The target is nuclear transport factor 2 from Candida/Metschnikowiaceae.

Target sequence: MSVDFNTVATEFCNFYYQQFDNDRSQLGNLYREQSMLTFETSQLQGSKDIVEKLAGLPFAKVAHRISTLDAQPASPQGDILVMVTGELLIDEEQNAQRYSQVFHLIPDGSSYYVFNDIFRLNYS

Starting nanobody, numbered sequentially along its chain: DVQLVESGGGLVQAGGSLRLSCAASGFSLIYYNLYWGRQAPGKGREWVSGIRNVGGSTAYASSVKGRFTISRDNAKNTLYLQMNNLKPEDTALYYCVKEEIKFGLPASERSGNDYWGQGTQVTVSS

Computed backbone of the complex, before any changes:
């Protein structure tokens, strides 16, 4: 059964991964100066540094596949916490890499922006 | 299912006041921006006033600024428009609108996929 924060989270993740996989250099409008990304062990703050990190990742092709998506209100203020587990297919690799990602979405204008973004490859 | 039900319209003399209400169901106001639009006879739709889902910042068309006040009651899931000092040019069908979320797009690039209520008629006689 879908509720509002699940609907927003699902629409966000579908947009985010489609945009990431198509052209991750164009993700800047989803982040702000106060946004933080933890990508593996690297921590970055601000839309410019975050997008430079993502655009500079050493692969030409990527495809995200969501396995699970969970969402909750992050606070009574309308922000949303999203937890994703899934798989990445990178370039010509035979085996998918498994990952976990957390987004903290804050309402802004006609959209939401990512305040926190934590990404981890899952090692078995 | 999403529903927006406007009420509070009617016939009023110029200089008078009306308060419009919009009862929302099927979604929570806290996650979506809302606005009032209107359509005068034989005219296109006009944005009147908007209010953000969180933080409560408001905006008004220049033609109504200082006369109209938008507000929301999240506990009642209801949007309001207080209209004061009404003029004959305010005569229109007034709509409550749920704004489509546009991830990654500037506000100026909003699409026409917003959800519009049925409207409530406001008629201002001179």
């Amino acid at each position: 059964m879908s509720v509002d924060f699940n609907t927003v989270a699902t629409e966000f993740c579908n947009f985010y991964y489609q945009q990431f996989d198509n052209d991750r250099s164009q993700l800047g409008n989803l982040y702000r100066e106060q946004s933080m990304l933890t990508f593996e062990t690297s921590q970055l703050q601000g839309s410019k540094d975050i997008v430079e990190k993502l655009a500079g990742l050493p692969f030409a092709k990527v495809a995200h596949r969501i396995s699970t998506l969970d969402a909750q209100p992050a606070s009574p203020q309308g922000d949303i916490l999203v937890m994703v587990t899934g798989e990445l297919l990178i370039d010509e690799e035979q085996n998918a890499q498994r990952y976990s990602q957390v987004f903290h979405l804050i309402p802004d204008g006609s959209s939401y922006y990512v305040f926190n973004d934590i990404f981890r490859l899952n090692y078995s | 299912d999403v529903q927006l039900v406007e009420s509070g319209g009617g016939l009023v003399q110029a200089g008078g006041s009306l308060r419009l209400s919009c009862a929302a169901s099927g979604f929570s106001l806290i996650y979506y921006n809302l606005y009032w639009g209107r359509q005068a006879p034989g005219k296109g739709r006009e944005w009147v006033s908007g209010i953000r889902n969180v933080g409560g910042s408001t905006a008004y068309a220049s033609s109504v600024k200082g006369r109209f006040t938008i507000s929301r009651d999240n506990a009642k899931n209801t949007l309001y428009l207080q209209m004061n000092n009404l003029k004959p040019e305010d005569t229109a069908l007034y709509y409550c609108v749920k704004e489509e979320i546009k991830f990654g797009l500037p506000a100026s690039e909003r699409s026409g996929n917003d959800y519009w209520g049925q409207g409530t008629q406001v008629t201002v006689s001179s």

All structures here are modelled, so read every effect on binding as a prediction, not a measurement.

What do Asn53→Trp and Lys102→Leu do to the starting nanobody? Asn53, in the CDR2 loop, grazes target Pro107 and Tyr112, while Lys102, in CDR3, hydrogen-bonds through its backbone to target Ser110 and Ser111. Computed binding goes down, so the starting design remains the running best. The model cannot place the variant reliably, but tryptophan may be too bulky for position 53.

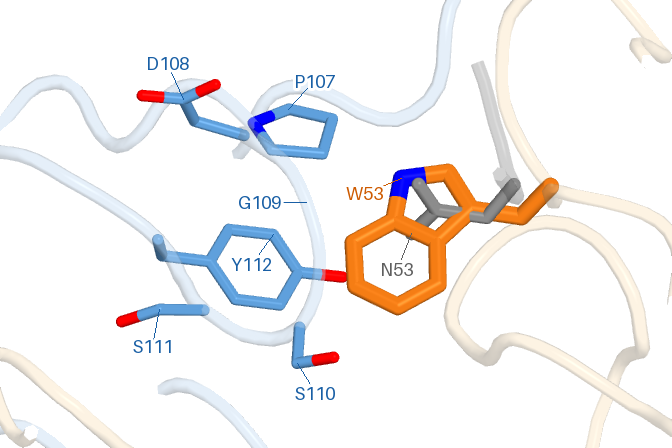
Asn53→Trp beside target Pro107 through Tyr112, with the old side chain gray, the new one orange and target residues blue. Throughout, dashed lines are the polar contacts of just the one model drawn; the text follows the consensus of the predictions, so the two can differ.

How do Gly26→Pro and Phe27→Glu fare in CDR1? Both original residues brush target Asp4. The pair ranks lower and is dropped. Its contacts are uncertain, though proline could restrict the loop and glutamate could repel the nearby aspartate.

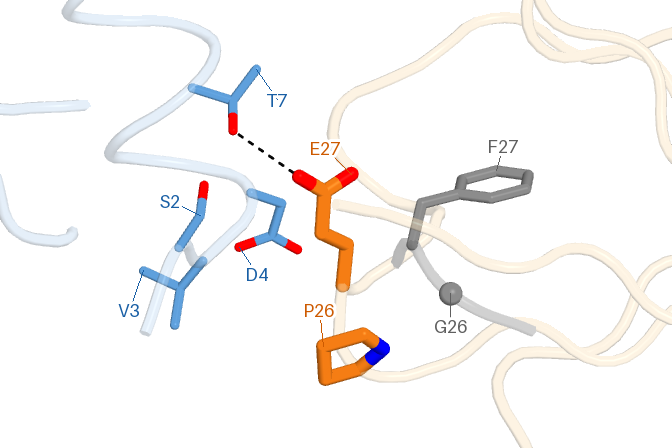
Gly26→Pro and Phe27→Glu near target Ser2, Val3, Asp4 and Thr7.

What about Arg52→Tyr with Phe103→Ile? Arg52 in CDR2 rests against target Gly109, and Phe103 in CDR3 nestles among target Glu11, Phe12, Phe15 and Tyr112. The modelled interaction gets weaker, and neither replacement is kept. No dependable arrangement emerges, but isoleucine may fill that largely aromatic site less well than a flat ring.

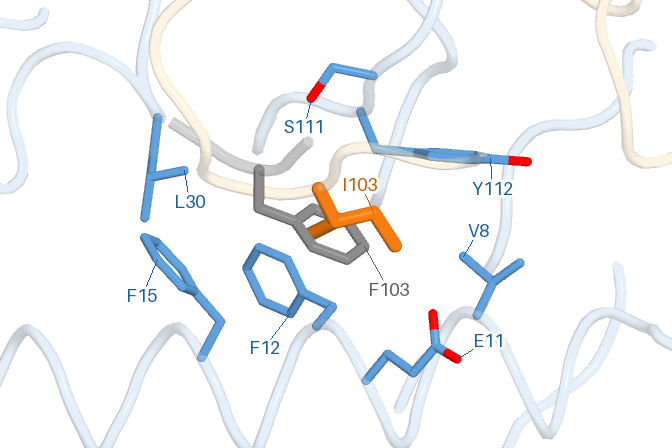
Phe103→Ile among target Glu11, Phe12, Phe15 and Tyr112.

What happens with Arg52→Glu and Val54→Gly? These CDR2 residues lie against target Gly109 and Pro107, respectively. Computed binding goes up, making this the running best. Glu52 still meets target Gly109, Gly54 only skims target Gln77 and Pro107, and binder Asn53 gains hydrogen bonds to the backbone of target Gly109 and Ser111. The loop may settle more snugly, although neither replacement can be credited alone.

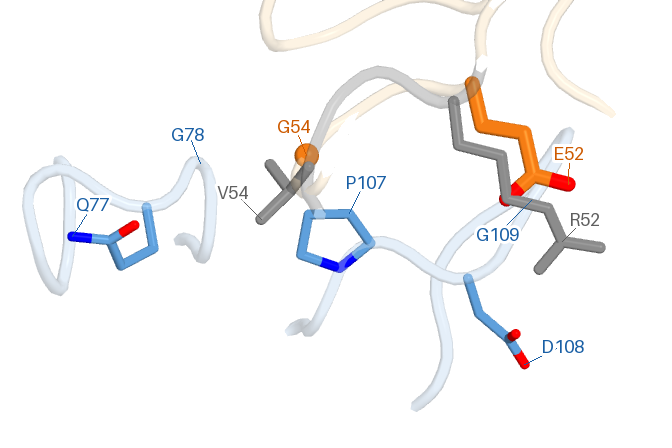
Arg52→Glu and Val54→Gly near target Gln77, Pro107 and Gly109.

How does this design respond to Ser28→Arg and Tyr32→Leu? Both CDR1 residues engage target Asp4, Ser28 through a backbone hydrogen bond and Tyr32 through packing. The variant ranks lower and is set aside. Its placement is unresolved; a longer side chain at 28 or the loss of the ring at 32 might disturb the fit around that aspartate.

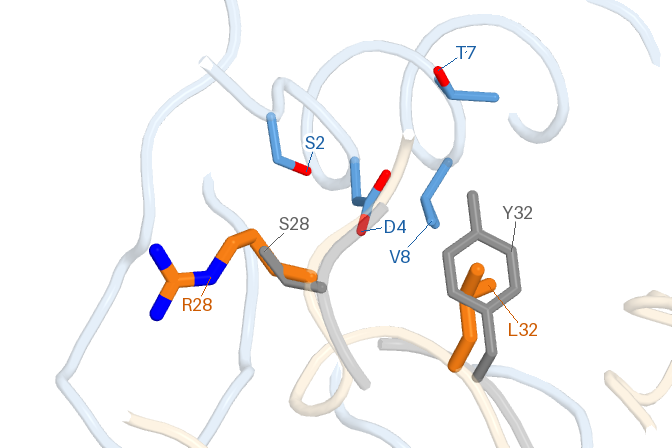
Ser28→Arg and Tyr32→Leu beside target Asp4, Thr7 and Val8.

What follows from Tyr32→Asp and Gly104→Gln? Tyr32 leans on target Asp4, and the backbone of Gly104 in CDR3 hydrogen-bonds to target Asn29. Computed binding goes down sharply, leaving the running best unchanged. There are no trustworthy new contacts to inspect, but an aspartate at 32 would put negative charge beside an acidic target residue, and glutamine may not suit a backbone shape that glycine adopts easily.

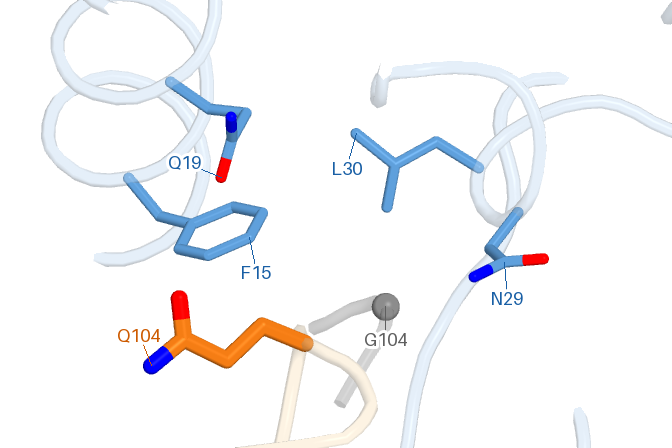
Gly104→Gln near target Phe15, Gln19, Asn29 and Leu30.

Where do Gly54→Tyr and Glu100→Phe lead? Gly54 lightly touches target Gln77 and Pro107, while Glu100 in CDR3 has no consistent target partner. The modelled interaction gets weaker, so both are discarded. The model settles on no clear complex, though a large ring at 54 could crowd CDR2 against the target.

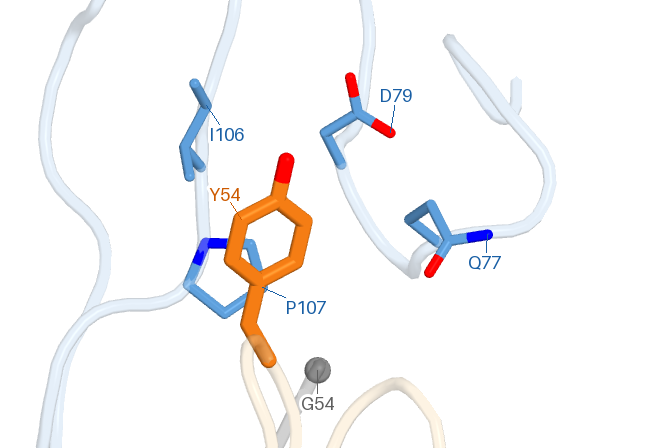
Gly54→Tyr beside target Gln77, Asp79, Ile106 and Pro107.

What is the effect of Asn53→His with Phe103→Leu? Asn53 now rests on target Pro107 and hydrogen-bonds to the backbone of target Gly109 and Ser111. Phe103 contacts target Glu11, Phe12, Phe15 and Tyr112. This step ranks far lower and is not retained. The geometry is uncertain, but histidine may fail to reproduce the amide's bonds, and leucine lacks phenylalanine's broad aromatic face.

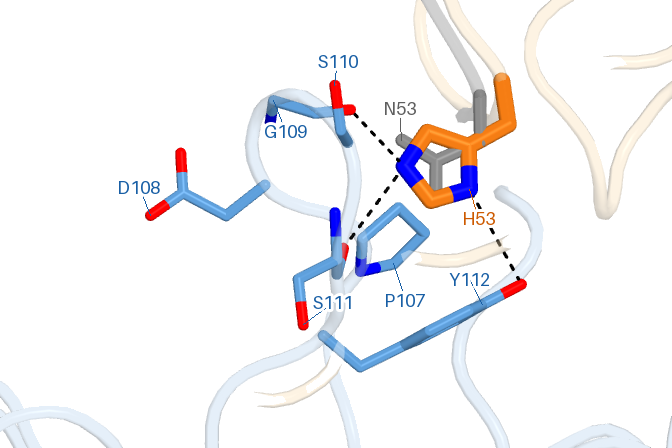
Asn53→His alongside target Pro107, Gly109 and Ser111.

How do Phe27→Tyr and Gly54→Ser compare with the running best? Phe27 makes glancing contact with target Asp4, as Gly54 does with target Gln77 and Pro107. Computed binding goes down, and the pair is dropped. Tyr27 now presses on target Asp4, binder Tyr32 reaches target Val8, and Ser54 grazes target Pro107. However, binder Glu52 loses its packing with target Gly109, and binder Asn53 loses both its packing with target Pro107 and its bond to Gly109. The CDR2 losses seem to outweigh the CDR1 gains.

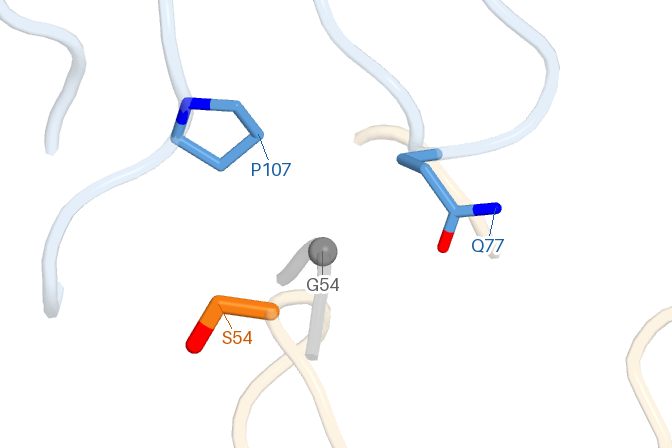
Gly54→Ser near target Gln77 and Pro107.

What comes of Ser28→Pro and Phe103→Tyr? Ser28 bonds through its backbone to target Asp4, and Phe103 sits against target Glu11, Phe12, Phe15 and Tyr112. The modelled interaction gets much weaker, and neither is carried forward. Without a reliable structure, chemistry offers only possibilities: proline has no backbone hydrogen to donate, and tyrosine's hydroxyl may be costly to bury in a mostly nonpolar site.

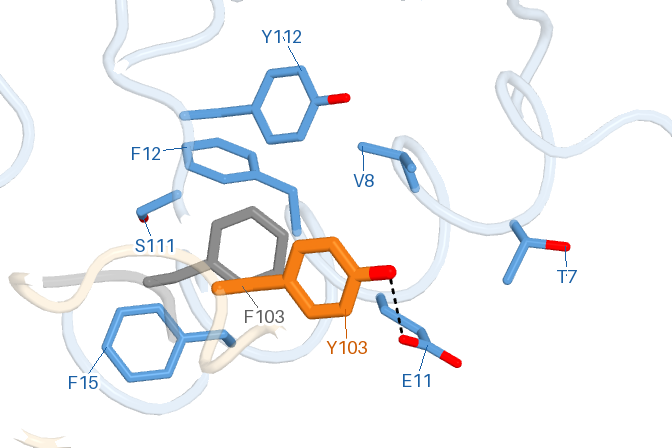
Phe103→Tyr among target Glu11, Phe12, Phe15 and Tyr112.

What do Tyr31→Phe and Ile101→Val change? Tyr31 in CDR1 contacts target Asp4, Phe5, Gly78 and Ile80, and its backbone hydrogen-bonds to target Tyr112. Ile101 in CDR3 lies against target Val8 and Tyr112. The design ranks far lower, so the running best stands. Its binding arrangement is unclear, but trimming a hydroxyl and a methyl group may leave gaps in a closely fitted patch.

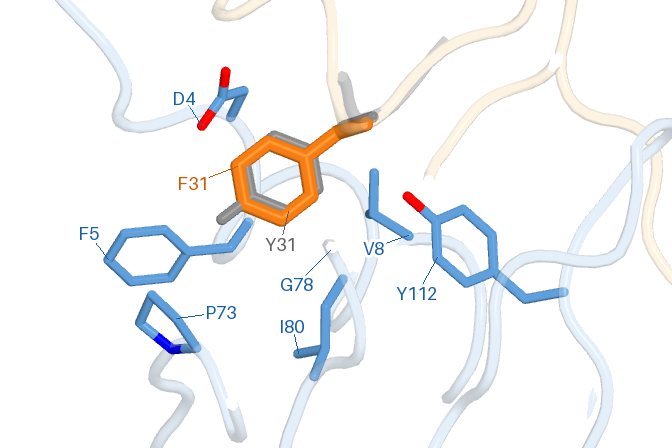
Tyr31→Phe surrounded by target Asp4, Phe5, Gly78, Ile80 and Tyr112.

And Ile30→Ser together with Gly104→Ala? Ile30 in CDR1 rests on target Gln77 and Gly78, while Gly104 makes its backbone bond to target Asn29. Computed binding goes down steeply, and both are left behind. The new contacts cannot be assigned, though serine offers less nonpolar surface and alanine allows less backbone freedom.

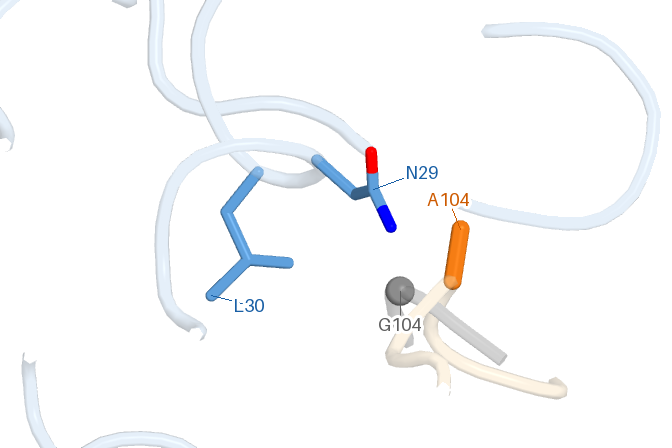
Gly104→Ala beside target Asn29 and Leu30.

What happens with Ile30→Leu and Ile101→Leu? The first isoleucine touches target Gln77 and Gly78, the second target Val8 and Tyr112. The modelled interaction gets much stronger, and this becomes the running best. Leu30 lies against target Gly78, while Leu101 keeps both partners and adds target Glu11. Binder Asn53 loses its bond to target Gly109. Leucine branches farther from the backbone and may fit better at one or both sites, but these modest contact changes do not explain so large a gain.

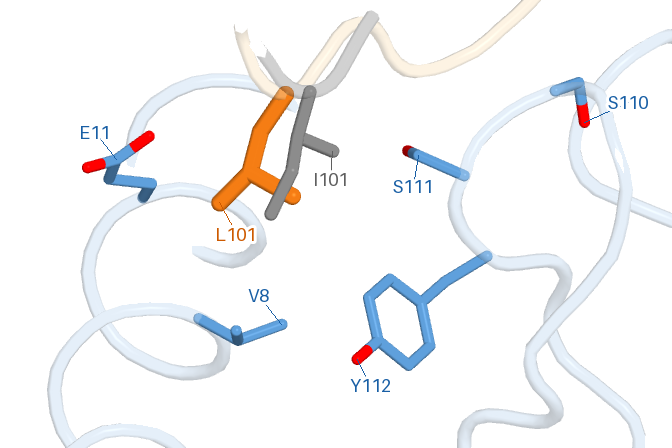
Ile101→Leu near target Val8, Glu11 and Tyr112.

How do Asn33→Tyr and Glu52→Leu affect that design? Asn33 in CDR1 and Glu52 both hydrogen-bond to the backbone of target Gly109 at this point, and Glu52 also packs against it. The variant ranks far lower and is discarded. Tyr33 lies against target Gly109 and Ser110, and Leu52 against Gly109, but both bonds are gone, as is that between binder Asn53 and target Ser111. Packing apparently cannot substitute for polar partners along this target loop.

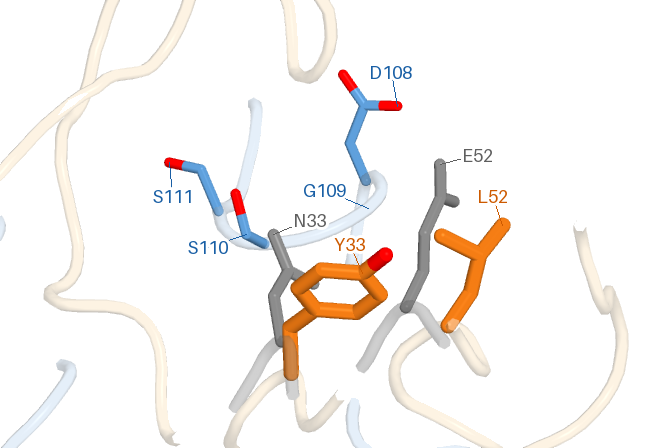
Asn33→Tyr and Glu52→Leu beside target Asp108 through Ser111.

What about Tyr32→Phe with Gly104→Leu? Tyr32 contacts target Asp4, while Gly104 now just brushes target Asn29, Leu30 and Ser110. Computed binding goes down a long way, so the running best holds. Phe32 meets target Asp4, Thr7 and Val8, and Leu104 meets target Phe15, Asn29 and Leu30. Binder Glu99 and Lys102 gain contacts with target Ser110, but binder Asn53 loses its bond to target Ser111. The contacts explain the drop poorly, though the added bulk might shift the loops unfavorably.

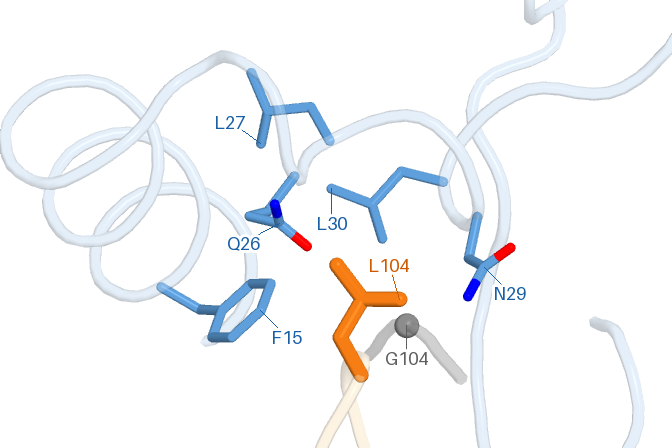
Gly104→Leu near target Phe15, Asn29 and Leu30.

Where do Lys102→Gln and Gly104→Tyr leave the design? The backbone of Lys102 bonds to target Ser111, and Gly104 skims target Asn29, Leu30 and Ser110. It ranks lower, and neither replacement stays. Gln102 packs against target Ser110 and shares a backbone hydrogen bond with it. Tyr104 contacts target Asn29, Leu30 and Ser111 and hydrogen-bonds to target Arg32 and Asp108. These additions do not account for the decline; losing glycine's flexibility may cost more than they return.

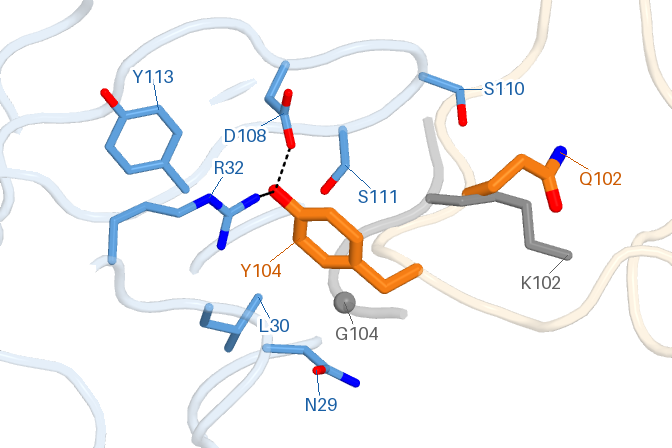
Lys102→Gln and Gly104→Tyr near target Asn29, Arg32, Asp108 and Ser110.

What results from Asn33→Thr and Gly55→Arg? Asn33 bonds to the backbone of target Gly109, and Gly55 in CDR2 grazes target Gln77. Computed binding goes up, giving a new running best. Thr33 keeps the bond, and Arg55 still only grazes its neighbor. Binder Asn53 packs against target Gly109 and regains its bond there, while binder Glu99 hydrogen-bonds to target Ser110. The benefit may come from this fuller polar network, though the two replacements cannot be separated.

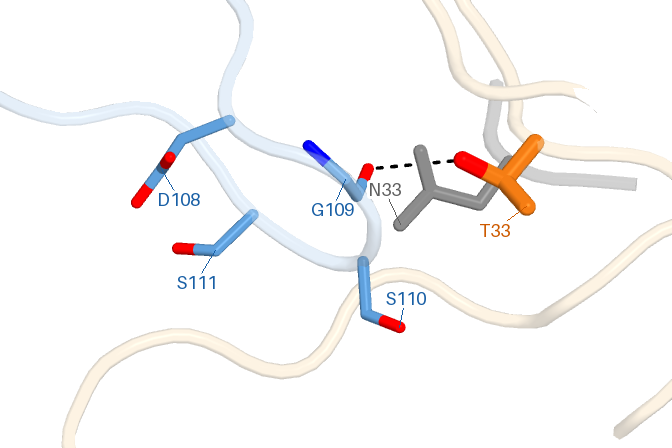
Asn33→Thr beside target Asp108, Gly109, Ser110 and Ser111.

Which design is best overall? It carries Ile30→Leu, Asn33→Thr, Arg52→Glu, Val54→Gly, Gly55→Arg and Ile101→Leu. It ranks far higher than the start, and its interface is predicted with confidence.

Final sequence: DVQLVESGGGLVQAGGSLRLSCAASGFSLLYYTLYWGRQAPGKGREWVSGIENGRGSTAYASSVKGRFTISRDNAKNTLYLQMNNLKPEDTALYYCVKEELKFGLPASERSGNDYWGQGTQVTVSS

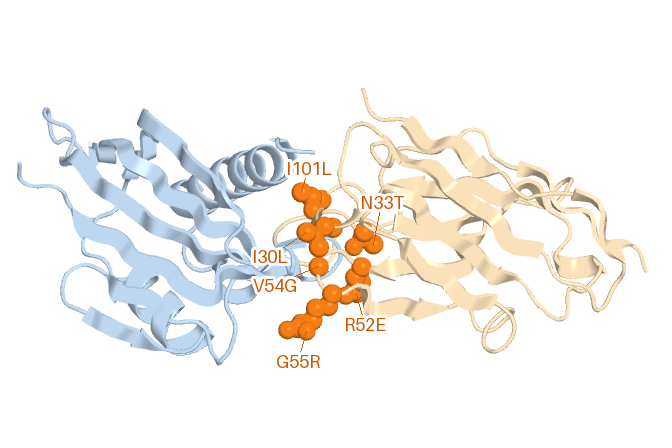
The whole final complex, with the target pale blue, the binder pale orange and side chains that differ from the start as orange spheres.

What does this target want from a binder? The predictions favor a closely fitted, largely nonpolar core. Binder Tyr31 lies against target Asp4, Phe5, Gly78 and Ile80, binder Leu101 against target Val8 and Tyr112, and binder Phe103 among target Glu11, Phe12, Phe15 and Tyr112. Alongside them, binder Leu30 covers target Gly78, while binder Ser28 and Tyr32 hold target Asp4.

For the target loop around Gly109 to Ser111, the predictions favor hydrogen-bonding partners: compact polar side chains at binder positions 33 and 53, supported by Glu99 and the backbone of Lys102, with Glu52 packed nearby. They also favor glycine at binder positions 54 and 104.

Because replacements come in pairs, warnings about individual positions are tentative. The predictions argue against altering binder Phe103, trimming positions 30, 31 or 101, enlarging those two glycines, placing acidic residues or proline near target Asp4, and trading hydrogen bonds at target Gly109 for bulk. Extra contacts alone do not ensure stronger computed binding.